The binder covers a mostly helical surface of RNA polymerase subunit sigma-70, where acidic side chains lie among exposed leucine, tryptophan and phenylalanine. Every structure and outcome here comes from computation, and none from measurement.

Target sequence, possibly a single domain: MQALPLTPLDPLAAVAPEVGHLQRLLDVYGPLLTDHQREACRLRLDEDWSYTELAETFGCTRSGAYDLIRRAFTQLEHYEQRLGHAAELARRDAVEAGLRGRLSRLSAGRV

Starting nanobody: QVQLVESGGGLVQPGRSLRLSCAASGYIISLLTMAWYRQAPGKQRELVASITPDGSTDYADSVKGRFTISRDNGKNTVYLQMNSLKPEDTAVYYCNVISRRYWGQGTQVTVSS

Here is the predicted structure of the unmutated complex.
Amino acid sequence: MQALPLTPLDPLAAVAPEVGHLQRLLDVYGPLLTDHQREACRLRLDEDWSYTELAETFGCTRSGAYDLIRRAFTQLEHYEQRLGHAAELARRDAVEAGLRGRLSRLSAGRV
Amino acid sequence: QVQLVESGGGLVQPGRSLRLSCAASGYIISLLTMAWYRQAPGKQRELVASITPDGSTDYADSVKGRFTISRDNGKNTVYLQMNSLKPEDTAVYYCNVISRRYWGQGTQVTVSS
Repeated sequence: MQALPLTPLDPLAAVAPEVGHLQRLLDVYGPLLTDHQREACRLRLDEDWSYTELAETFGCTRSGAYDLIRRAFTQLEHYEQRLGHAAELARRDAVEAGLRGRLSRLSAGRV
Repeated sequence: QVQLVESGGGLVQPGRSLRLSCAASGYIISLLTMAWYRQAPGKQRELVASITPDGSTDYADSVKGRFTISRDNGKNTVYLQMNSLKPEDTAVYYCNVISRRYWGQGTQVTVSS
């Protein structure tokens, strides 16, 4: 009882993002996804499952599997936009704090 | 790393029972359709039983009424209870996620007549 679509939709092809890029995002942000999203991403990215295969194993429609993956990829990109920027700002603040500390020590230690 | 490990096979007399186990790591079996397959020497691998995320089960005609697939989501483990075993049930039994193309070593079940 296998239904094989003639022309399956593929969000990787439609969005044209690097598989390697999304795998890196999954490694970093996977814990922030739901278990369902993370499992779907692992199967799609790491094991190269088709949407038909995902639908069969999750017990959902092919459209549902496509939407699950598309939403998960969008979520991963959104996390990188927010947390990547936050991590950069934190690095800049740490450098400023370090510089401020050195300047303060130099001022206190002047003769 | 993902892994499915089958166990519980052995040599048994006709009419006896065995329970096979499939311990999963890296998969969340509550979200997946899990299945047991078997392959006898010289034959193609065949689907024996499946269980969907919502708990619906399906069985090959040759095992209906004798075999029961089940799972324990807390232990991330799938089971196959095999009752009234027959010599024709002799095979290597494999656990897998439905549609997955990689296979483990399986567990040998031999029913001696």

Numbering runs sequentially along each chain and follows no antibody scheme. At the start, the binder's CDR1 loop reaches from target D35 and E39 across to T57 and F58. CDR2 touches F58, and CDR3 lies against W49, E53, E56 and T57. Each variant is made from the running best, initially this nanobody, and compared with it.

## Positions 27 and 32

What does Y27→F/L32→V do in CDR1?

The pair is predicted to be deleterious. Binder Y27 donates or accepts a hydrogen bond at target E47, and binder L32 rests on target F58. Phenylalanine lacks the hydroxyl and valine has less reach, so either could matter, but the variant cannot be placed reliably on the target.

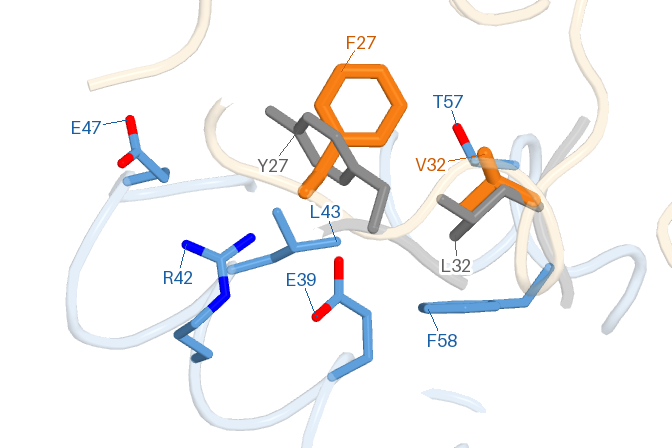
Y27→F/L32→V near target E47, T57 and F58, with old side chains gray, new ones orange and target residues blue. Each close-up shows one of several predicted models, with close polar atoms joined by dashes; the discussion ignores those that don't recur across predictions.

## Position 26

How does the much larger side chain of G26→W fare?

It is predicted to be deleterious. Binder G26 only grazes target E39 and R42. Tryptophan adds bulk and restricts the backbone, which this version of CDR1 may accommodate poorly, though no dependable complex emerges to show how.

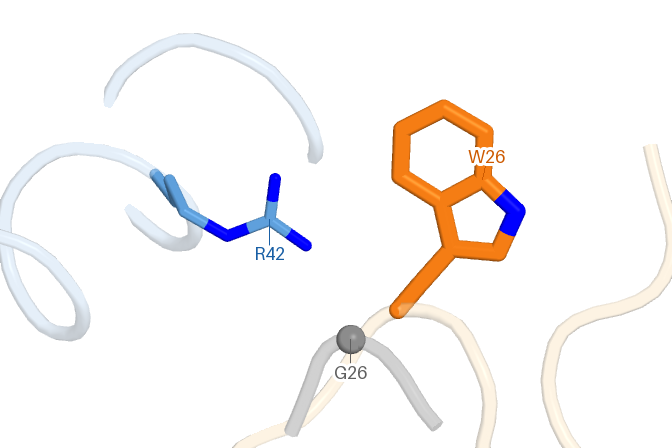
G26→W beside target R42.

## Position 28

What happens when I28→T adds a hydroxyl to CDR1?

The predicted effect is deleterious. Binder I28 lies against target D35 and E39, and its backbone hydrogen-bonds to E39. Threonine could keep that bond but offers less nonpolar surface for packing. Its actual contacts remain uncertain.

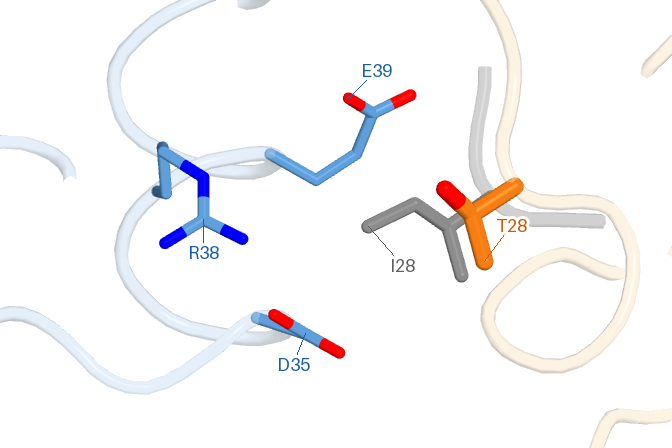
I28→T with target D35, R38 and E39.

## Positions 28 and 31

Does the same target helix suit the smaller residues of I28→S/L31→V?

Together they are predicted to be deleterious. Binder I28 and L31 cover target D35, H36 and E39 between them. Shortening both plausibly uncovers this helix, and the variant finds no convincing position.

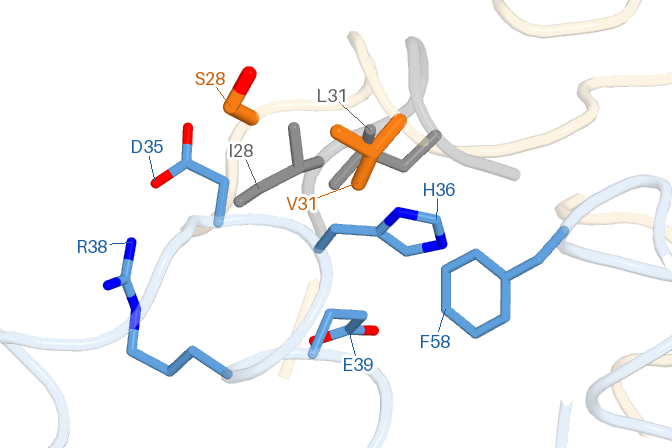
I28→S/L31→V near target D35, H36 and E39.

## Positions 28, 97 and 99

What comes of placing leucines in CDR1 and CDR3 with I28→L/V97→L/S99→L?

This set is predicted to be deleterious. Binder V97 and S99 sit against target W49, and S99 also meets target E53 and hydrogen-bonds to E56. Leucine cannot replace a serine hydroxyl, and it alters the shape at 28 and 97. Without a reliable complex, the causes stay entangled.

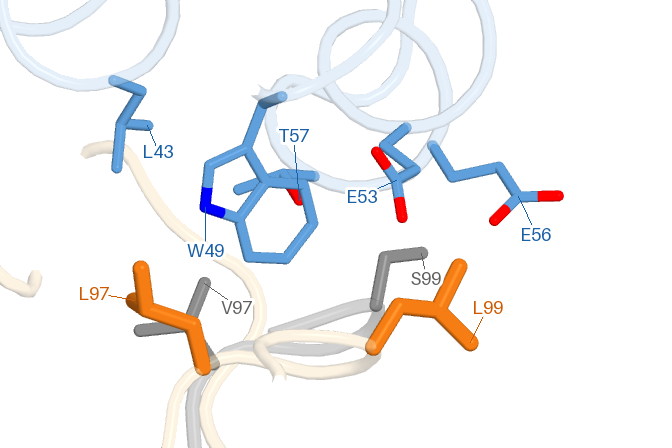
V97→L/S99→L near target W49, E53, E56 and T57.

## Position 33

How does the binder respond to T33→I?

The change is predicted to be deleterious. Binder T33 lies against target T57 and hydrogen-bonds to the backbone of E56 and T57. Isoleucine retains the branching but lacks the hydroxyl, a loss that may go uncompensated in this loop. Its placement is unresolved.

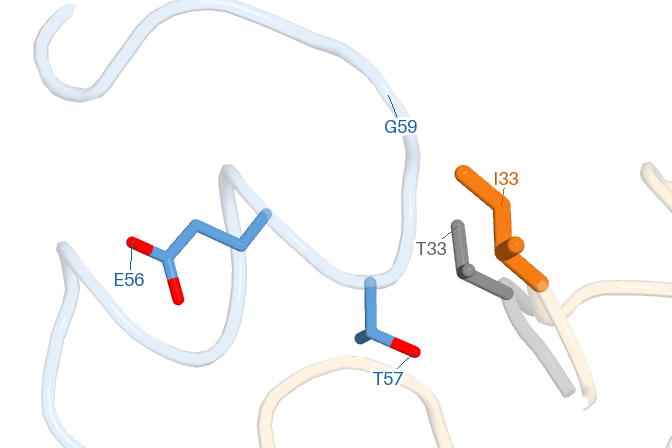
T33→I beside target E56, T57 and G59.

## Positions 27 and 31

What about the new rings of Y27→H/L31→F?

They are predicted to be deleterious as a pair. Histidine may not reach target E47 as binder Y27 does, and phenylalanine may crowd target D35 and H36, where binder L31 sits. Both ideas are tentative because the modelled docking is unreliable.

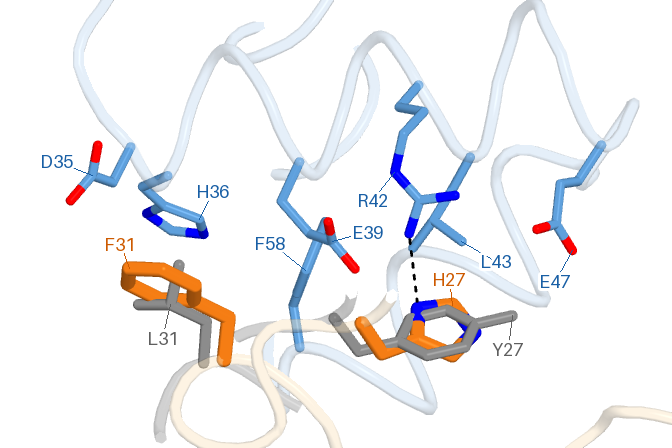
Y27→H/L31→F with target D35, H36, E47 and F58.

## Positions 31, 53 and 100

What follows from altering every CDR with L31→G/P53→G/R100→K?

A deleterious effect is predicted. Binder L31 contacts target D35 and H36, binder P53 meets target F58, and binder R100 leans on target W49. The glycines remove packing surface and may loosen the loops, while lysine lacks arginine's flat end. No clear binding arrangement results.

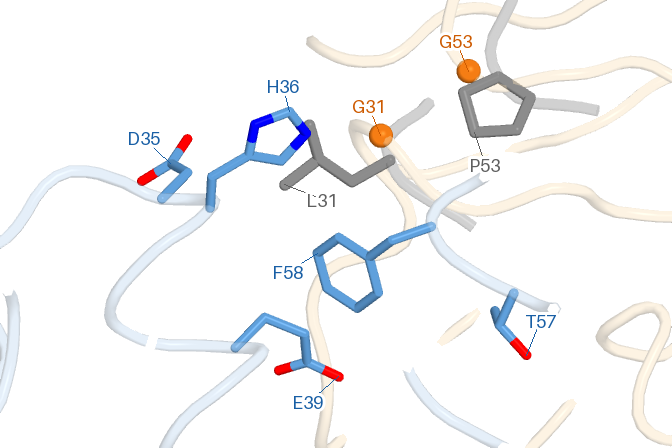
L31→G/P53→G near target D35, H36 and F58.

## Position 31

What does a proline in CDR1, L31→P, do?

It is predicted to be roughly neutral, and the starting design remains the running best. Proline constrains the backbone where binder L31 meets target D35 and H36. The variant has no trustworthy placement, so contacts cannot explain the tie.

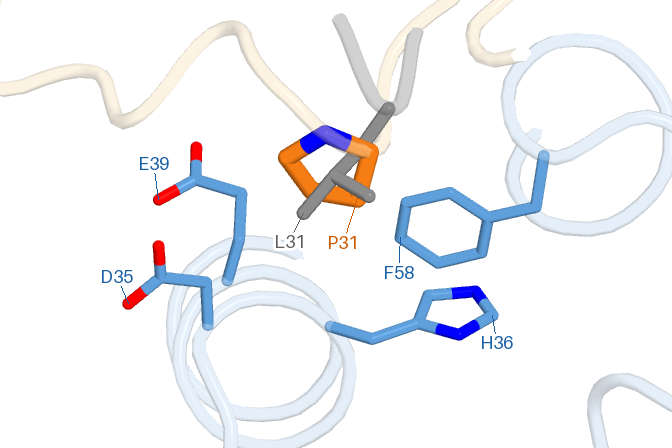
L31→P with target D35, H36, E39 and F58.

## Position 98

How does a more polar CDR3 fare with I98→T?

The prediction is that it is deleterious. Binder I98 rests on target E56 and T57. Threonine's contacts cannot be assigned with confidence, but one possible cost is partly burying a hydroxyl without a partner.

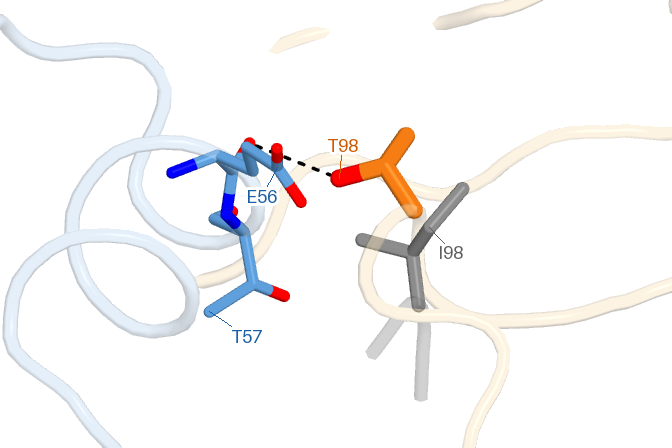
I98→T beside target E56 and T57.

## Positions 31 and 33

What happens when earlier changes are combined as L31→P/T33→I?

The combination is predicted to be beneficial and becomes the running best. Binder P31 nestles against target H36, E39 and F58, where leucine met D35 and H36. Binder I33 keeps the backbone-to-backbone hydrogen bond with target T57, gives up threonine's other hydrogen bonds, and lies against T57 and G59.

Elsewhere, binder S30 gains a hydrogen bond to target D35, and binder L32 and V97 settle onto target T57. Binder S99 loses its bond to target E56, and binder R100 leaves target W49. Neither change helps alone, which suggests that proline shapes a loop in which isoleucine fits.

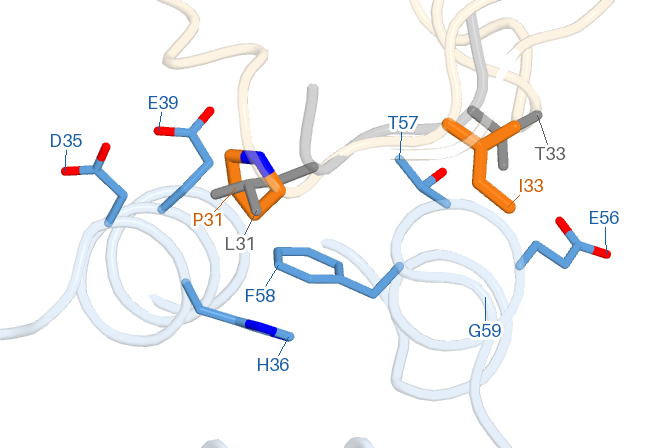
L31→P/T33→I with target H36, E39, T57, F58 and G59.

## Positions 26 and 28

How does G26→W/I28→T fare in this new loop?

It is predicted to be deleterious. Binder W26 keeps the backbone hydrogen bond that G26 now makes to target R42, but adds no packing. Binder T28 keeps the backbone bond to target E39 while losing isoleucine's packing against D35, R38 and E39. Binder S99 also loses a hydrogen bond to target T57. Contact appears to be surrendered with nothing in return.

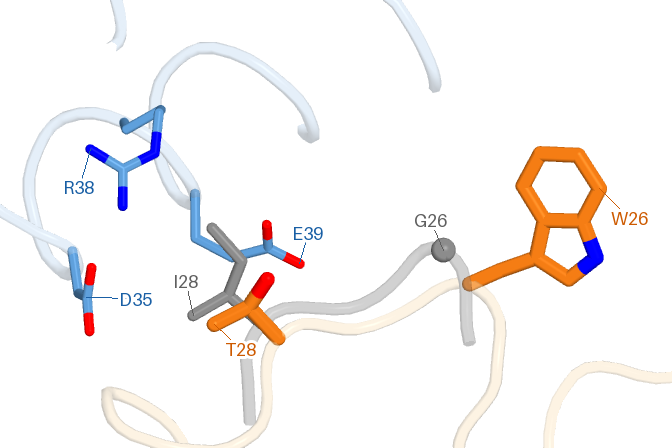
G26→W/I28→T near target D35, R38 and E39.

## Positions 26, 28 and 98

And what of G26→W/I28→V/I98→A?

This variant is predicted to be beneficial, and all its changes carry forward. Binder W26 now lies on target L43 and E47 while keeping its backbone bond to R42. Binder V28 retains both packing and a backbone bond at target E39. Binder A98 only brushes target E56 and T57, and contacts from binder V97 to target W49 and binder Y102 to target E47 disappear.

Covering the target's leucine with a broad ring is a plausible gain. The smaller residues may let that ring settle, but no single change can be credited.

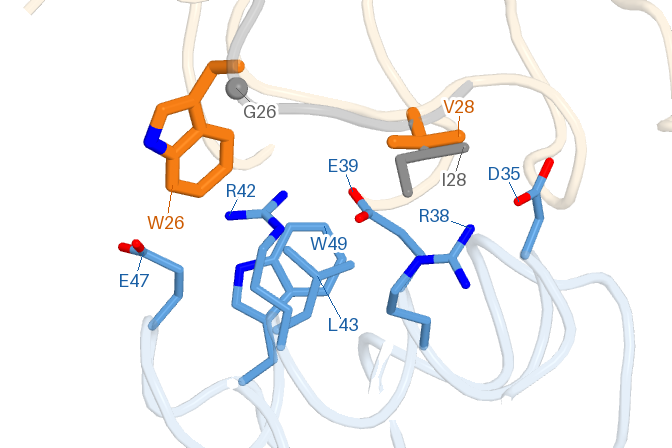
G26→W/I28→V with target E39, R42, L43 and E47.

## Positions 26 and 98

What if W26→G/A98→I restores the original residues while V28 stays?

The reversal is predicted to be strongly deleterious. Binder G26 still bonds to target R42 but cannot cover L43 and E47. Binder I98 regains target E56 and T57, and binder V97 regains target W49. However, binder V28 loses its packing on target E39, and binder S99 loses target W49 and a backbone bond to T57. The previous gain thus seems to need W26, A98 or both.

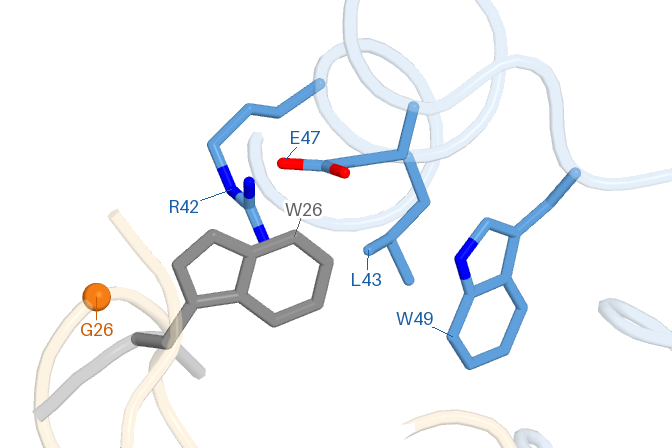
W26→G near target R42, L43, E47 and W49.

## Positions 26 and 27

What do the smaller ring and positive charge of W26→Y/Y27→K bring?

A strongly deleterious effect is predicted, with no dependable docking. In the running best, binder W26 and Y27 together cover target L43, E47 and W49. Lysine might seem suited to an acidic target, but this patch probably favors broad aromatic surfaces.

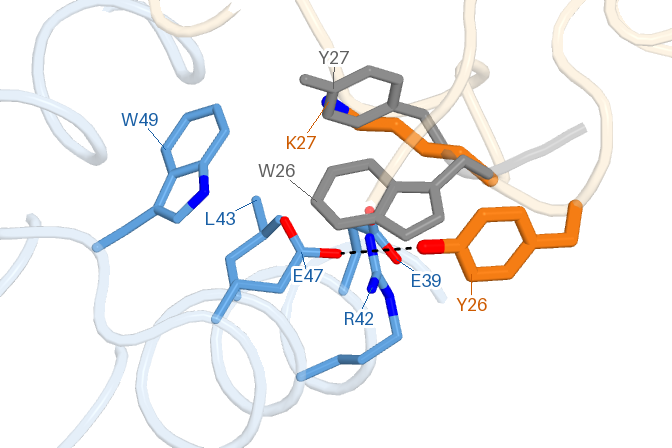
W26→Y/Y27→K with target L43, E47 and W49.

## Positions 31 and 32

How does the middle of CDR1 take P31→L/L32→S?

These changes are predicted to be strongly deleterious. Binder P31 contacts target D35, H36, E39 and F58, while binder L32 covers target T57 and F58. The variant cannot be positioned with confidence, perhaps because it loses both proline's constraint and the nonpolar cover over F58.

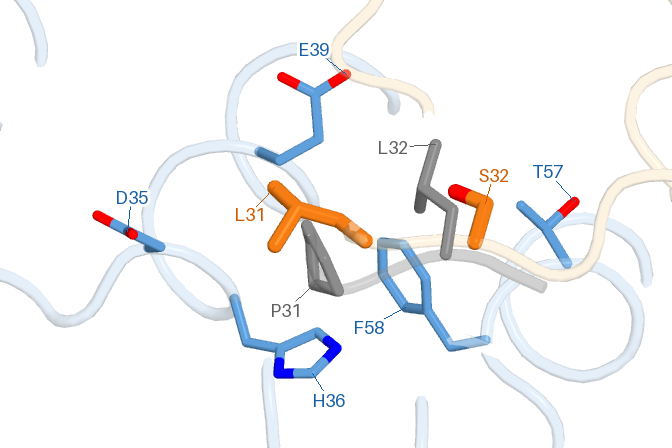
P31→L/L32→S near target H36, E39, T57 and F58.

## Position 102

Does Y102→N, at the end of CDR3, make a difference?

It is predicted to be beneficial and joins the running best. Neither tyrosine nor asparagine touches the target consistently here, and binder R101 loses a hydrogen bond to the backbone of target E47. The contacts do not explain the gain.

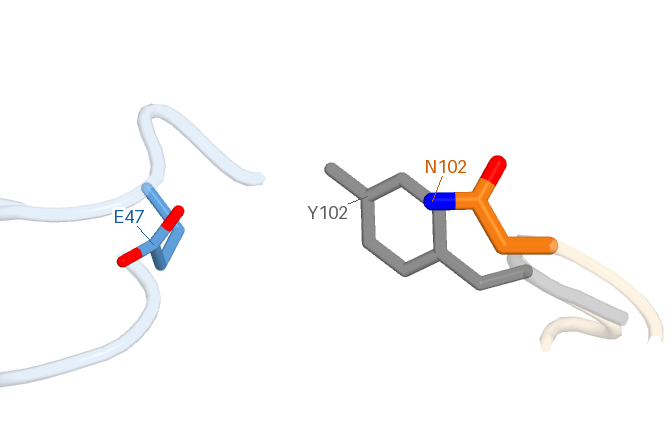
Y102→N with target E47.

## Positions 26, 98 and 99

What is the effect of W26→F/A98→Q/S99→G?

The set is predicted to be strongly deleterious. Binder F26 keeps its contacts with target R42 and E47 but no longer covers L43. Binder Q98, like alanine, hardly meets the target. Binder G99 loses serine's packing on target E53 and its hydrogen bonds to T57.

Binder R100 gains target W49 and a salt bridge to E53, while binder V28, I33 and R101 lose packing on target D35, G59 and W49, respectively. The new charge pair apparently cannot offset such widespread losses.

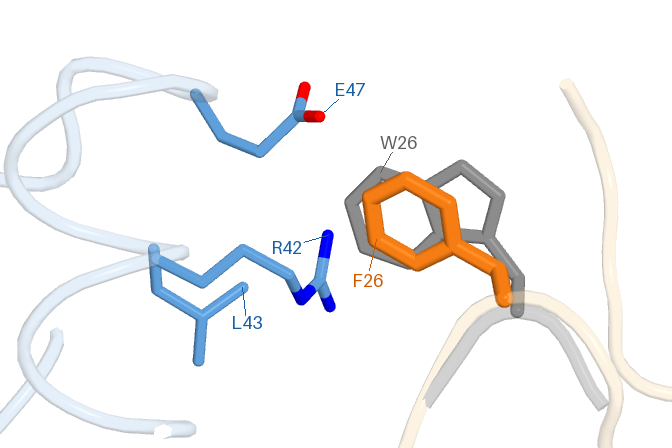
W26→F beside target R42, L43 and E47.

## Positions 32 and 99

How does L32→R/S99→T fare?

It is predicted to be strongly deleterious, and no credible complex emerges. Arginine puts a charge where binder L32 covers target T57 and F58. Threonine keeps a hydroxyl, but its methyl may crowd the place where binder S99 meets target E53 and T57. Either could be responsible.

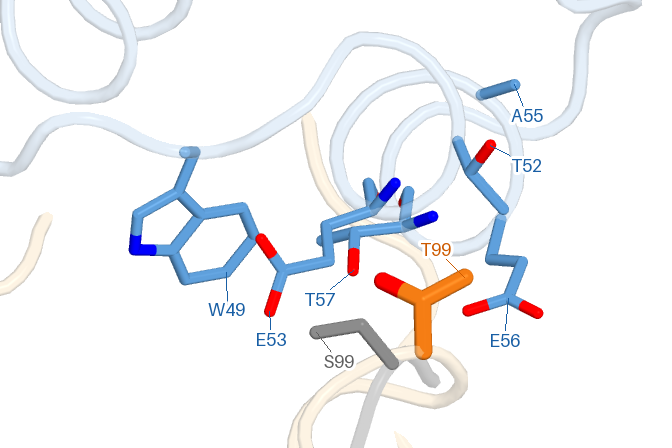
S99→T, with the variant laid onto the earlier design's pose, near target W49, E53, E56 and T57.

## The resulting design

The best design overall is the Y102→N variant, which carries G26→W/I28→V/L31→P/T33→I/I98→A/Y102→N. These changes together are predicted to be strongly beneficial relative to the start, although confidence in the modelled interface is only moderate.

Final sequence: QVQLVESGGGLVQPGRSLRLSCAASWYVISPLIMAWYRQAPGKQRELVASITPDGSTDYADSVKGRFTISRDNGKNTVYLQMNSLKPEDTAVYYCNVASRRNWGQGTQVTVSS

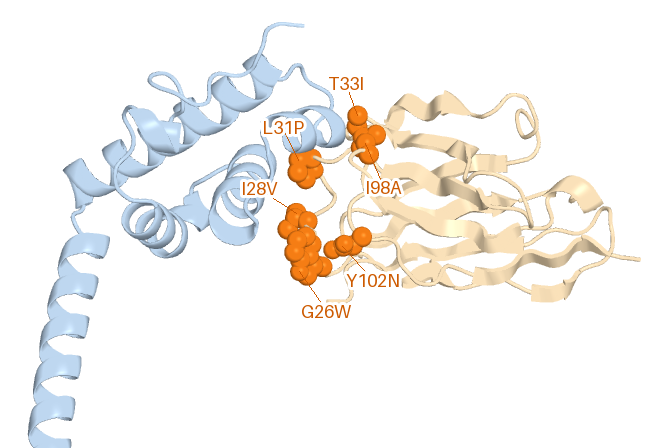
The whole final complex, with the target pale blue, the binder pale orange and side chains that differ from the start as orange spheres.

What does this target want from a binder?

The predictions favor a largely nonpolar CDR1, held by backbone hydrogen bonds to target R42, E39 and T57. Binder W26 and Y27 supply aromatic cover for target L43, E47 and W49, and a compact hydrophobic V28 fits against target D35 and E39. Binder S30 offers a hydrogen bond to target D35, while binder P31, L32 and I33 fit around target T57, F58 and G59.

In CDR3, the favored design has V97 against target W49 and T57, a small residue at 98, S99 hydrogen-bonded to target T57, and R101 paired with target E53. Asparagine is preferred to tyrosine at 102 for unclear reasons.

The predictions argue against polar residues at binder positions 28 and 32, smaller rings at 26, lysine at 27 and replacing S99, although most of that evidence comes from combined changes. They also favor keeping combinations intact: W26 and I33 are each predicted to be deleterious alone in the starting design, yet both belong to the best one.